The target is an FlgD Ig-like domain-containing protein from the FCB group, possibly a single domain of it: MQLKQNYPNPFNPATTIPFALSADLFANGHRPVVSLKIYNVLAQLVATPILQGSGEQVDNLQLSCSSATECSFSAYWDGNVRSTGQQAASGVYIYQLVVDGRRFTKKMIIMK

The starting binder is a nanobody of 122 residues: QVQLVETGGGLVQAGGSLRLSCAASGNIGGSDIDGWYRQAPGKQRELVAAIDKDGKTFYADSVQGRFTISRDNAKNAVYLQMNSLTPEDTAVYFCNAFYEDSGLYLGFKFYWGQGTQVTVSS

A model of the two together, with the target as the first chain:
């Protein structure tokens, strides 16, 4: 599985966060549980982006895959802090993918 | 445990230059210093410059072309060369670092330095 670099990066105001899951995670009808969370440099949760296609928040979301090798997904973040609806400030942010409890992180940059 | 130490601040006349340094005191493991932020009195801390693990650099519009971030991986240190300073650059400058460890609650943590004062007189 792969957590990929967001694009654009840097971004203003919105970005796409690609990730890929191996078909092995879906073996025997299993559906992995996935979360994608965005944190600021104070380690505060600022958003949970949505899955492109379905529009569901990537928060304990069960995913499906019909590919024999790998399924690719994209999450979208509009750059807004979810609790306030205001745009996130310029800075370094962390996005963390959690797949069945395993964590993967990358950095991204908002530049206004 | 781990401390980031900023040095190189001071008083300088407008148009002048300063070079800030940020180094870790102690072992920070596989963490990287992410860059420089600044905070002026009564204002929120803002990103000034960032450098990623591949050495790619990013700058706030207000400092683009005047400031240069660089990193020495052997010393695990990050520098900020500040040229053509104006009174609007007056602030406390902070460096930070991102640290990953599977034992941490979130799997990661940010470290901050205590800051170094930069004062630019007109």
């Amino acid at each position: 599985m792969q957590l990929k670099q967001n694009y654009p990066n840097p971004f203003n105001p919105a970005t796409t966060i690609p990730f890929a899951l191996s078909a092995d995670l879906f073996a025997n009808g299993h559906r992995p549980v996935v979360s994608l969370k965005i944190y600021n440099v104070l380690a505060q949760l600022v958003a949970t982006p949505i899955l492109q296609g379905s529009g569901e928040q990537v928060d304990n979301l069960q995913l499906s895959c019909s590919s024999a090798t790998e399924c690719s997904f994209s999450a979208y973040w509009d750059g807004n802090v979810r609790s306030t609806g205001q745009q996130a400030a310029s800075g370094v942010y962390i996005y963390q993918l959690v797949v069945d409890g395993r964590r993967f992180t990358k950095k991204m940059i908002i530049m206004k | 445990q781990v401390q980031l130490v900023e040095t190189g601040g001071g008083l300088v006349q407008a148009g002048g230059s300063l070079r800030l340094s940020c180094a870790a005191s102690g072992n920070i493991g596989g963490s990287d210093i992410d860059g420089w932020y600044r905070q002026a009195p009564g204002k929120q801390r803002e990103l000034v410059a960032a450098i990623d693990k591949d050495g790619k650099t990013f700058y706030a519009d207000s400092v683009q072309g005047r400031f240069t971030i660089s990193r020495d991986n052997a010393k695990n240190a990050v520098y900020l060369q500040m040229n053509s300073l104006t009174p609007e650059d007056t602030a406390v400058y902070f460096c930070n670092a991102f640290y990953e460890d599977s034992g941490l609650y979130l799997g990661f943590k940010f470290y901050w330095g205590q800051g170094t004062q930069v004062t630019v007189s007109s």

The site lies mainly on the target's strands, with hydrophobic Val41, Val92, Ile94 and Ile109 alongside basic Arg103, Lys106 and Lys107. The binder meets it with all three CDRs and part of its framework. Residues are numbered sequentially along each chain, not by an antibody scheme. Every structure and every change in binding here is computed, not measured.

## Mutant 1: positions 100, 108 and 110

Applied to this binder, threonine in place of Glu100, methionine in place of Phe108 and isoleucine in place of Phe110 are together predicted to be detrimental to binding. In CDR3, position 100 loses its hydrogen bond to target Thr105, and Tyr105 its backbone bond to target Arg103. The smaller side chains replacing the rings trade partners on the target, Met108 taking Ile94 and Ile110 taking Ala43. The starting design remains the incumbent.

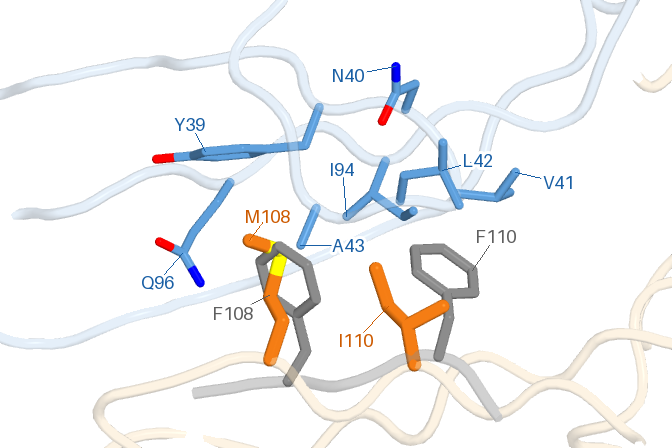
Met108 and Ile110 near target Tyr39, Val41, Ala43 and Ile94, with old side chains gray, new ones orange and target residues blue. Dashes in these pictures mark polar contacts in a single prediction; only those that persist from model to model count as bonds in the text.

## Mutant 2: positions 53 and 105

Carrying glutamate in place of Lys53 and proline in place of Tyr105, the binder forms a stronger predicted interaction than the incumbent. Lys53 in CDR2 sits near target Lys106, so the swap plausibly relieves repulsion, though Glu53 finds no lasting partner. Pro105 keeps the backbone bond to target Arg103 and may stiffen CDR3. Either could be responsible, and both are carried forward.

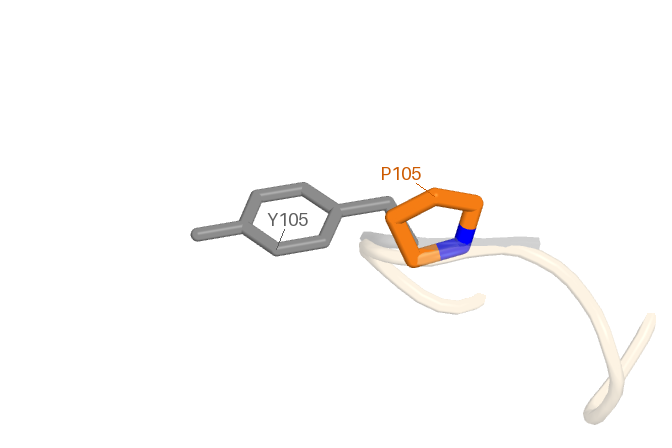
Proline in place of Tyr105, with no target residue near enough to draw.

## Mutant 3: position 108

Aspartate in place of Phe108: a far worse binder, by prediction. The ring rests on target Tyr39, Ala43, Ile94 and Gln96, and aspartate holds none of them. Binder residues 104 to 106 also lose backbone bonds to target Arg103 and Gln96, suggesting that this hydrophobic anchor positions the loop.

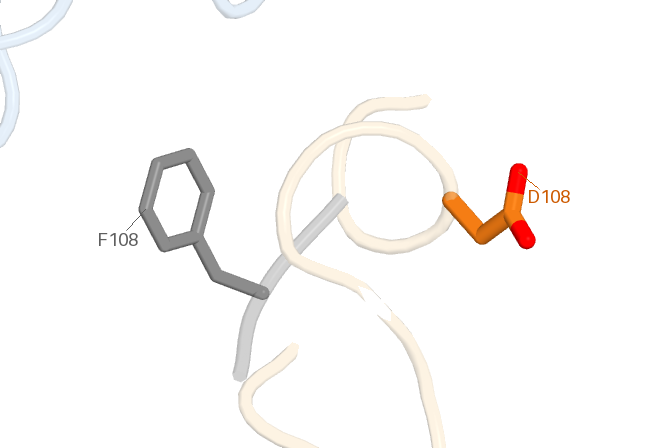
Aspartate in place of Phe108, with the old binder laid onto the new pose and no target residue within drawing range.

## Mutant 4: position 98

In this binder, methionine in place of Phe98 reduces predicted binding. Both side chains lie against target Ile94 and Lys107, so the contacts do not explain the loss. Methionine's flexibility may be a cost.

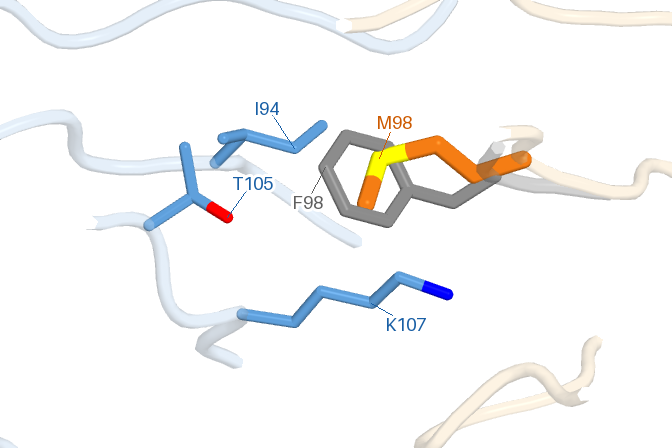
Methionine in place of Phe98, beside target Ile94, Thr105 and Lys107.

## Mutant 5: position 106

With alanine in place of Leu106, the binder is expected to bind less strongly. The backbone bond to target Gln96 survives, but the short side chain no longer reaches target Tyr39. That hydrophobic contact appears to matter in its own right.

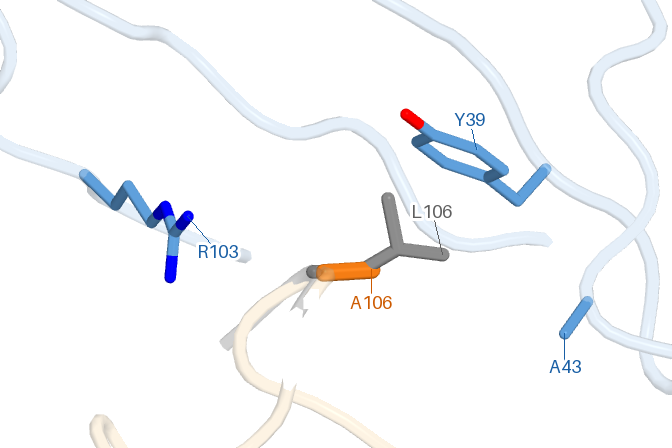
Alanine in place of Leu106, near target Tyr39, Ala43 and Arg103.

## Mutant 6: position 100

Applied alone, threonine in place of Glu100 is predicted to be highly detrimental to binding. Glutamate hydrogen-bonds to target Thr105, whereas threonine makes no consistent contact, probably because it is too short.

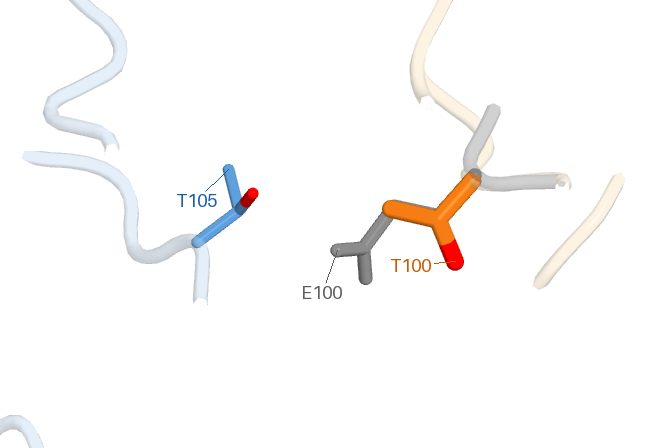
Threonine in place of Glu100, with target Thr105.

## Mutant 7: positions 107 and 110

Carrying glutamine in place of Gly107 and leucine in place of Phe110, the binder forms a much weaker modelled interaction than the incumbent. Gln107 presses against target Arg103, while Leu110 keeps most of the ring's partners but loses target Asn40. Binder Glu100 loses its bond to target Thr105, and residues 104 and 105 their backbone bonds to target Arg103. Either swap could have displaced the loop.

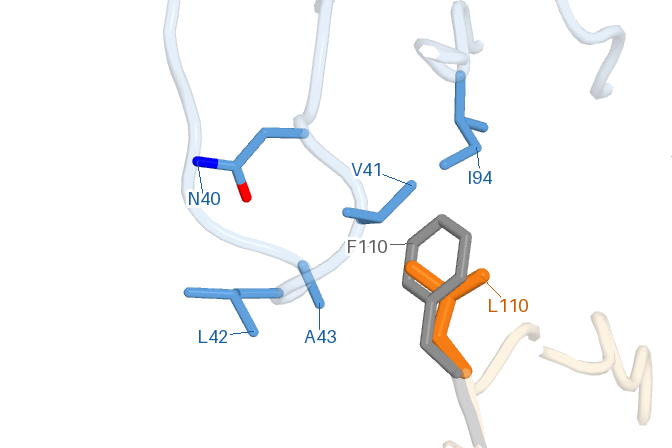
Leucine in place of Phe110, among target Asn40, Val41, Ala43 and Ile94.

## Mutant 8: positions 58 and 106

Tryptophan in place of Phe58 and glutamate in place of Leu106: a far worse predicted binder. In CDR2, Trp58 adds target Met111 to the existing contacts with Pro10 and Ile109, but framework Leu47 comes off target Ser90. Glu106 exchanges packing on target Tyr39 for a hydrogen bond. Losing that packing fits the alanine result, although the larger ring may share the blame.

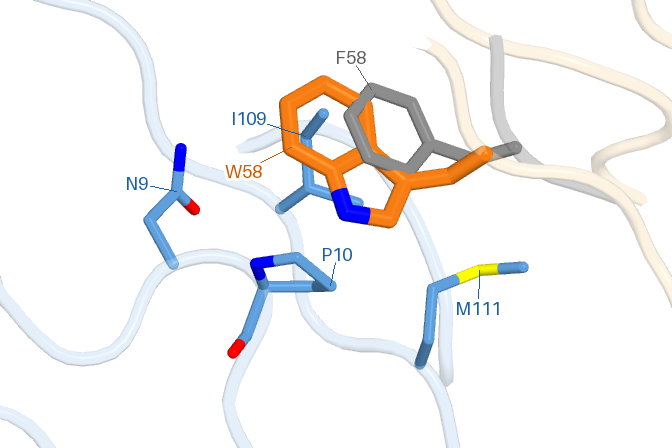
Tryptophan in place of Phe58, near target Pro10, Ile109 and Met111.

## Mutant 9: position 34

In this binder, threonine in place of Asp34 boosts predicted binding. This CDR1 position stays against target Val92 and gives up its salt bridge with target Lys107, which binder Glu53 takes over. An uncharged residue probably suits the valine better, while the lysine still has an acidic partner. This mutant becomes the incumbent.

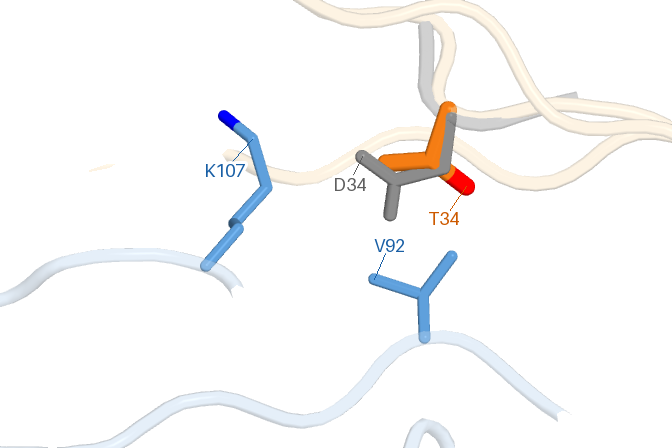
Threonine in place of Asp34, with target Val92 and Lys107.

## Mutant 10: positions 58, 59 and 107

Given methionine in place of Phe58, asparagine in place of Tyr59 and leucine in place of Gly107, the binder is expected to bind far less strongly. Met58 keeps the ring's partners and adds target Met111, which position 59 only grazes either way. Leu107 leans on target Arg103. Elsewhere, binder Asn96 and Trp112 lose packing and a hydrogen bond, respectively, at target Val41, and Phe108 leaves target Ala43. The added contacts apparently cannot offset these losses.

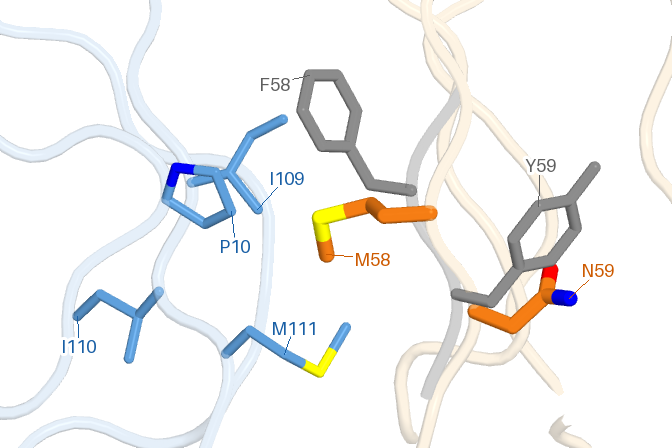
Met58 and Asn59 near target Pro10, Ile109 and Met111.

## Mutant 11: position 102

Arginine in place of Ser102 is predicted to be roughly neutral for binding. Both residues merely brush target Arg103, so the added charge seems too peripheral to matter. The incumbent stands.

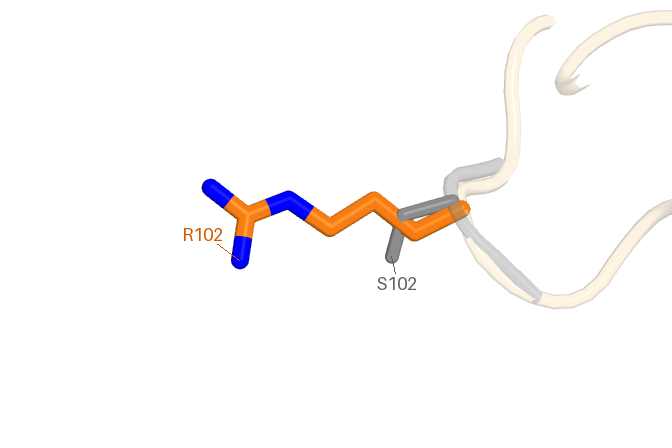
Arginine in place of Ser102, with no target residue close enough to show.

## Mutant 12: positions 105, 108 and 110

Carrying glutamate in place of Pro105, leucine in place of Phe108 and alanine in place of Phe110, the binder forms a far weaker predicted interaction than the incumbent. On the target, Leu108 touches only Ile94 and Ala110 only Val41. Glu105 adds a backbone bond to target Gln96, binder Phe98 gains hydrophobic contacts, and Asp32 replaces Glu53 at target Lys107. However, binder Thr34 and Tyr37 lose packing. Shrinking both rings probably leaves too much hydrophobic surface uncovered.

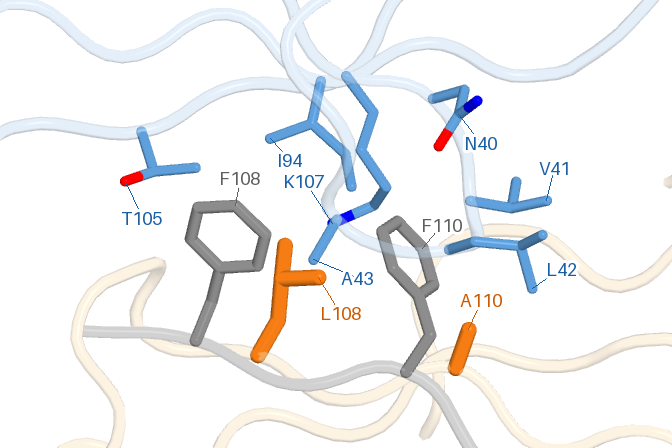
Leu108 and Ala110 near target Val41, Ala43 and Ile94.

## Mutant 13: positions 105 and 107

Phenylalanine in place of Pro105 and alanine in place of Gly107: a worse binder, as modelled. The backbone bond from position 105 to target Arg103 persists and Ala107 adds packing there, so the contacts offer no explanation. The loop's shape may depend on the proline, the glycine or both.

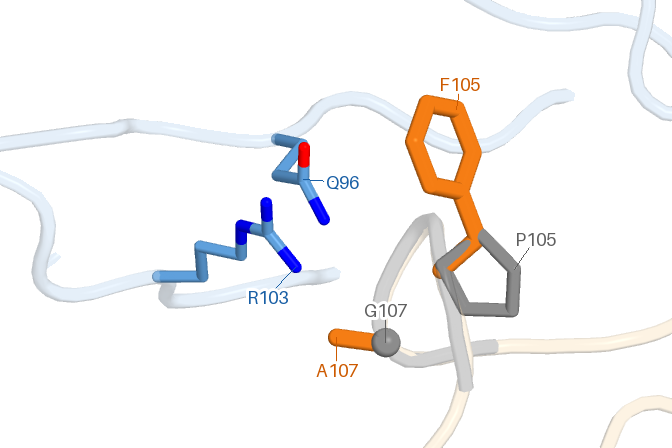
Phe105 and Ala107 beside target Gln96 and Arg103.

## Mutant 14: position 103

In this binder, serine in place of Gly103 does not appreciably alter predicted binding. Neither residue holds a contact with the target, and the swap is not kept.

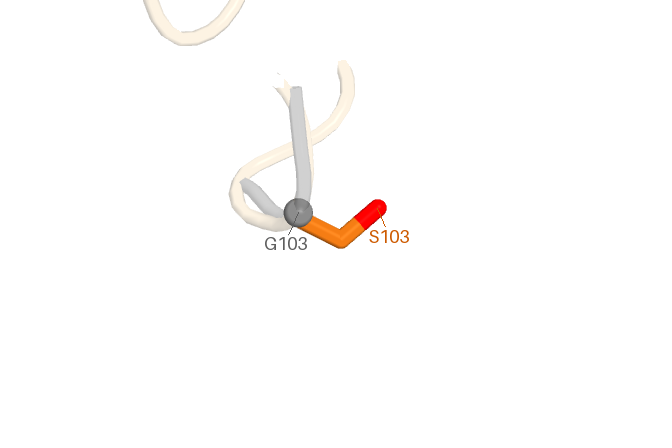
Serine in place of Gly103, with no target residue near enough to draw.

## Mutant 15: positions 58, 105 and 106

With glycine in place of Phe58, leucine in place of Pro105 and tyrosine in place of Leu106, the binder is expected to bind much less strongly. Gly58 abandons target Pro10 and Ile109, though binder Ala50 picks up the latter. Positions 105 and 106 keep their backbone bonds, but Tyr106 does not settle against target Tyr39, and binder Trp112 loses its bond to target Val41. The lost packing at 58 and 106 is a likely cause.

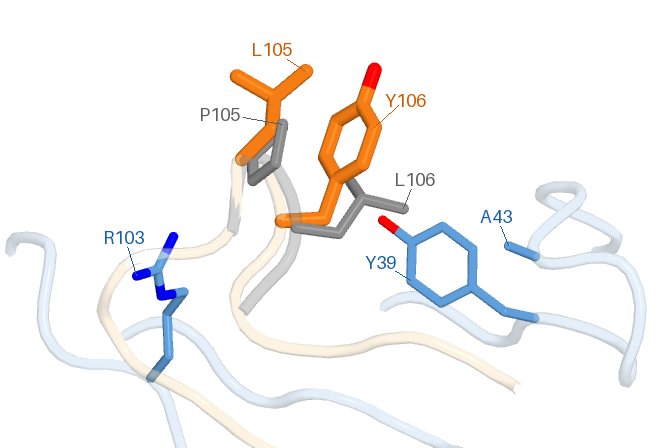
Tyr106 and Leu105 near target Tyr39, Ala43 and Arg103.

## Mutant 16: positions 98, 100 and 102

Applied together, leucine in place of Phe98, tyrosine in place of Glu100 and arginine in place of Ser102 are predicted to be beneficial for binding. Leu98 retains target Ile94 and Lys107. Tyr100 lies against target Thr105 instead of hydrogen-bonding to it, suggesting that reach matters more here than charge. Binder Asp32 gains a salt bridge with target Lys107 and Ile33 gains target Val92, while binder Thr34, Asn96 and Phe110 shed some packing. Arg102 stays peripheral and was neutral alone, which points toward the other swaps without separating them. All three are carried forward.

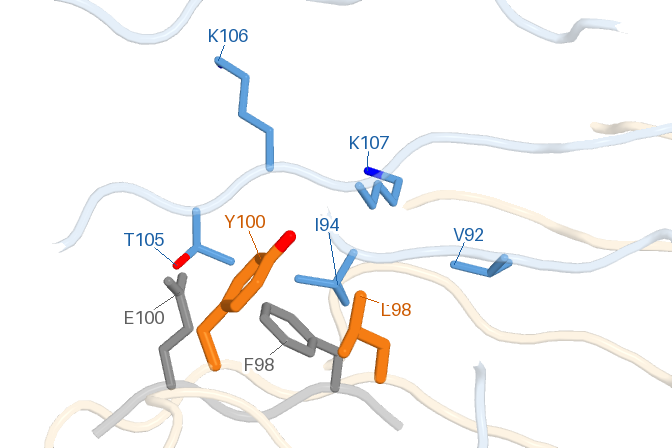
Leu98 and Tyr100 beside target Ile94, Thr105 and Lys107.

## Mutant 17: positions 33, 52 and 107

Carrying valine in place of Ile33, leucine in place of Asp52 and leucine in place of Gly107, the binder forms a much weaker computed interaction than the incumbent. Val33 falls short of target Ile109, and Leu52 only skims the surface. Leu107 takes target Thr105 while Tyr100 loses it, and the backbone bond of binder Leu106 moves from target Gln96 to Thr105. CDR3 appears to have slipped, though no single swap can be blamed.

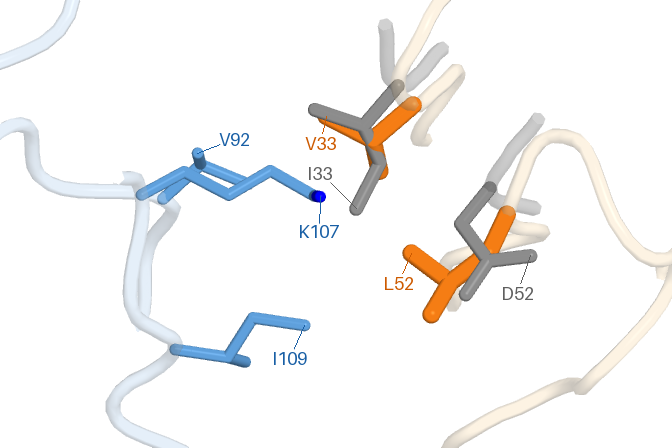
Val33 and Leu52 near target Val92, Lys107 and Ile109.

## The final design

The best design is mutant 16, with Thr34, Glu53, Leu98, Tyr100, Arg102 and Pro105: QVQLVETGGGLVQAGGSLRLSCAASGNIGGSDITGWYRQAPGKQRELVAAIDEDGKTFYADSVQGRFTISRDNAKNAVYLQMNSLTPEDTAVYFCNALYYDRGLPLGFKFYWGQGTQVTVSS

It is predicted to bind far better than the start, and its interface is modelled with confidence.

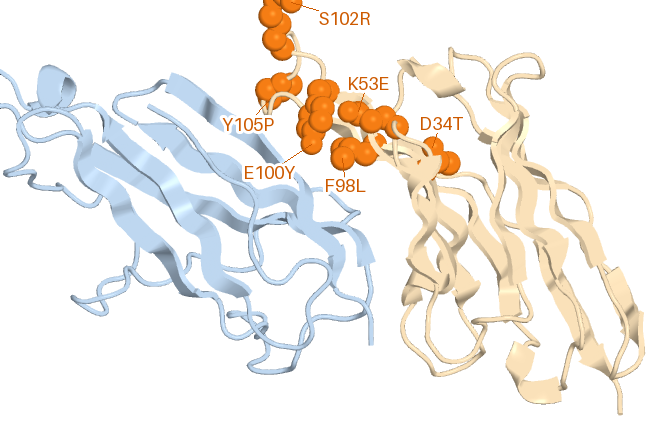
The final complex, target pale blue and binder pale orange, with side chains that differ from the start as orange spheres.

The predictions favor broad hydrophobic cover of target Tyr39, Val41, Ala43 and Ile94, supplied by binder Leu106, Phe108 and Phe110 and backed by framework Tyr37 and Trp112. Binder Phe58 covers target Pro10 and Ile109, and Leu47 lies along target Ser90 and Gly91. Position 98 accepts phenylalanine or, alongside Tyr100, leucine better than methionine, and position 100 needs enough length to reach target Thr105.

They also favor an uncharged residue at binder position 34, an acidic partner such as Asp32 for target Lys107, and CDR3 backbone bonds to target Gln96 and Arg103. Binder positions 102 and 103 tolerate the swaps tried. The changes to avoid are shrinking or charging the hydrophobic anchors and, less certainly, putting a positive charge near target Lys106. Replacing binder Pro105 or Gly107 also looks risky: every such mutant is predicted to bind worse, although neither was replaced alone.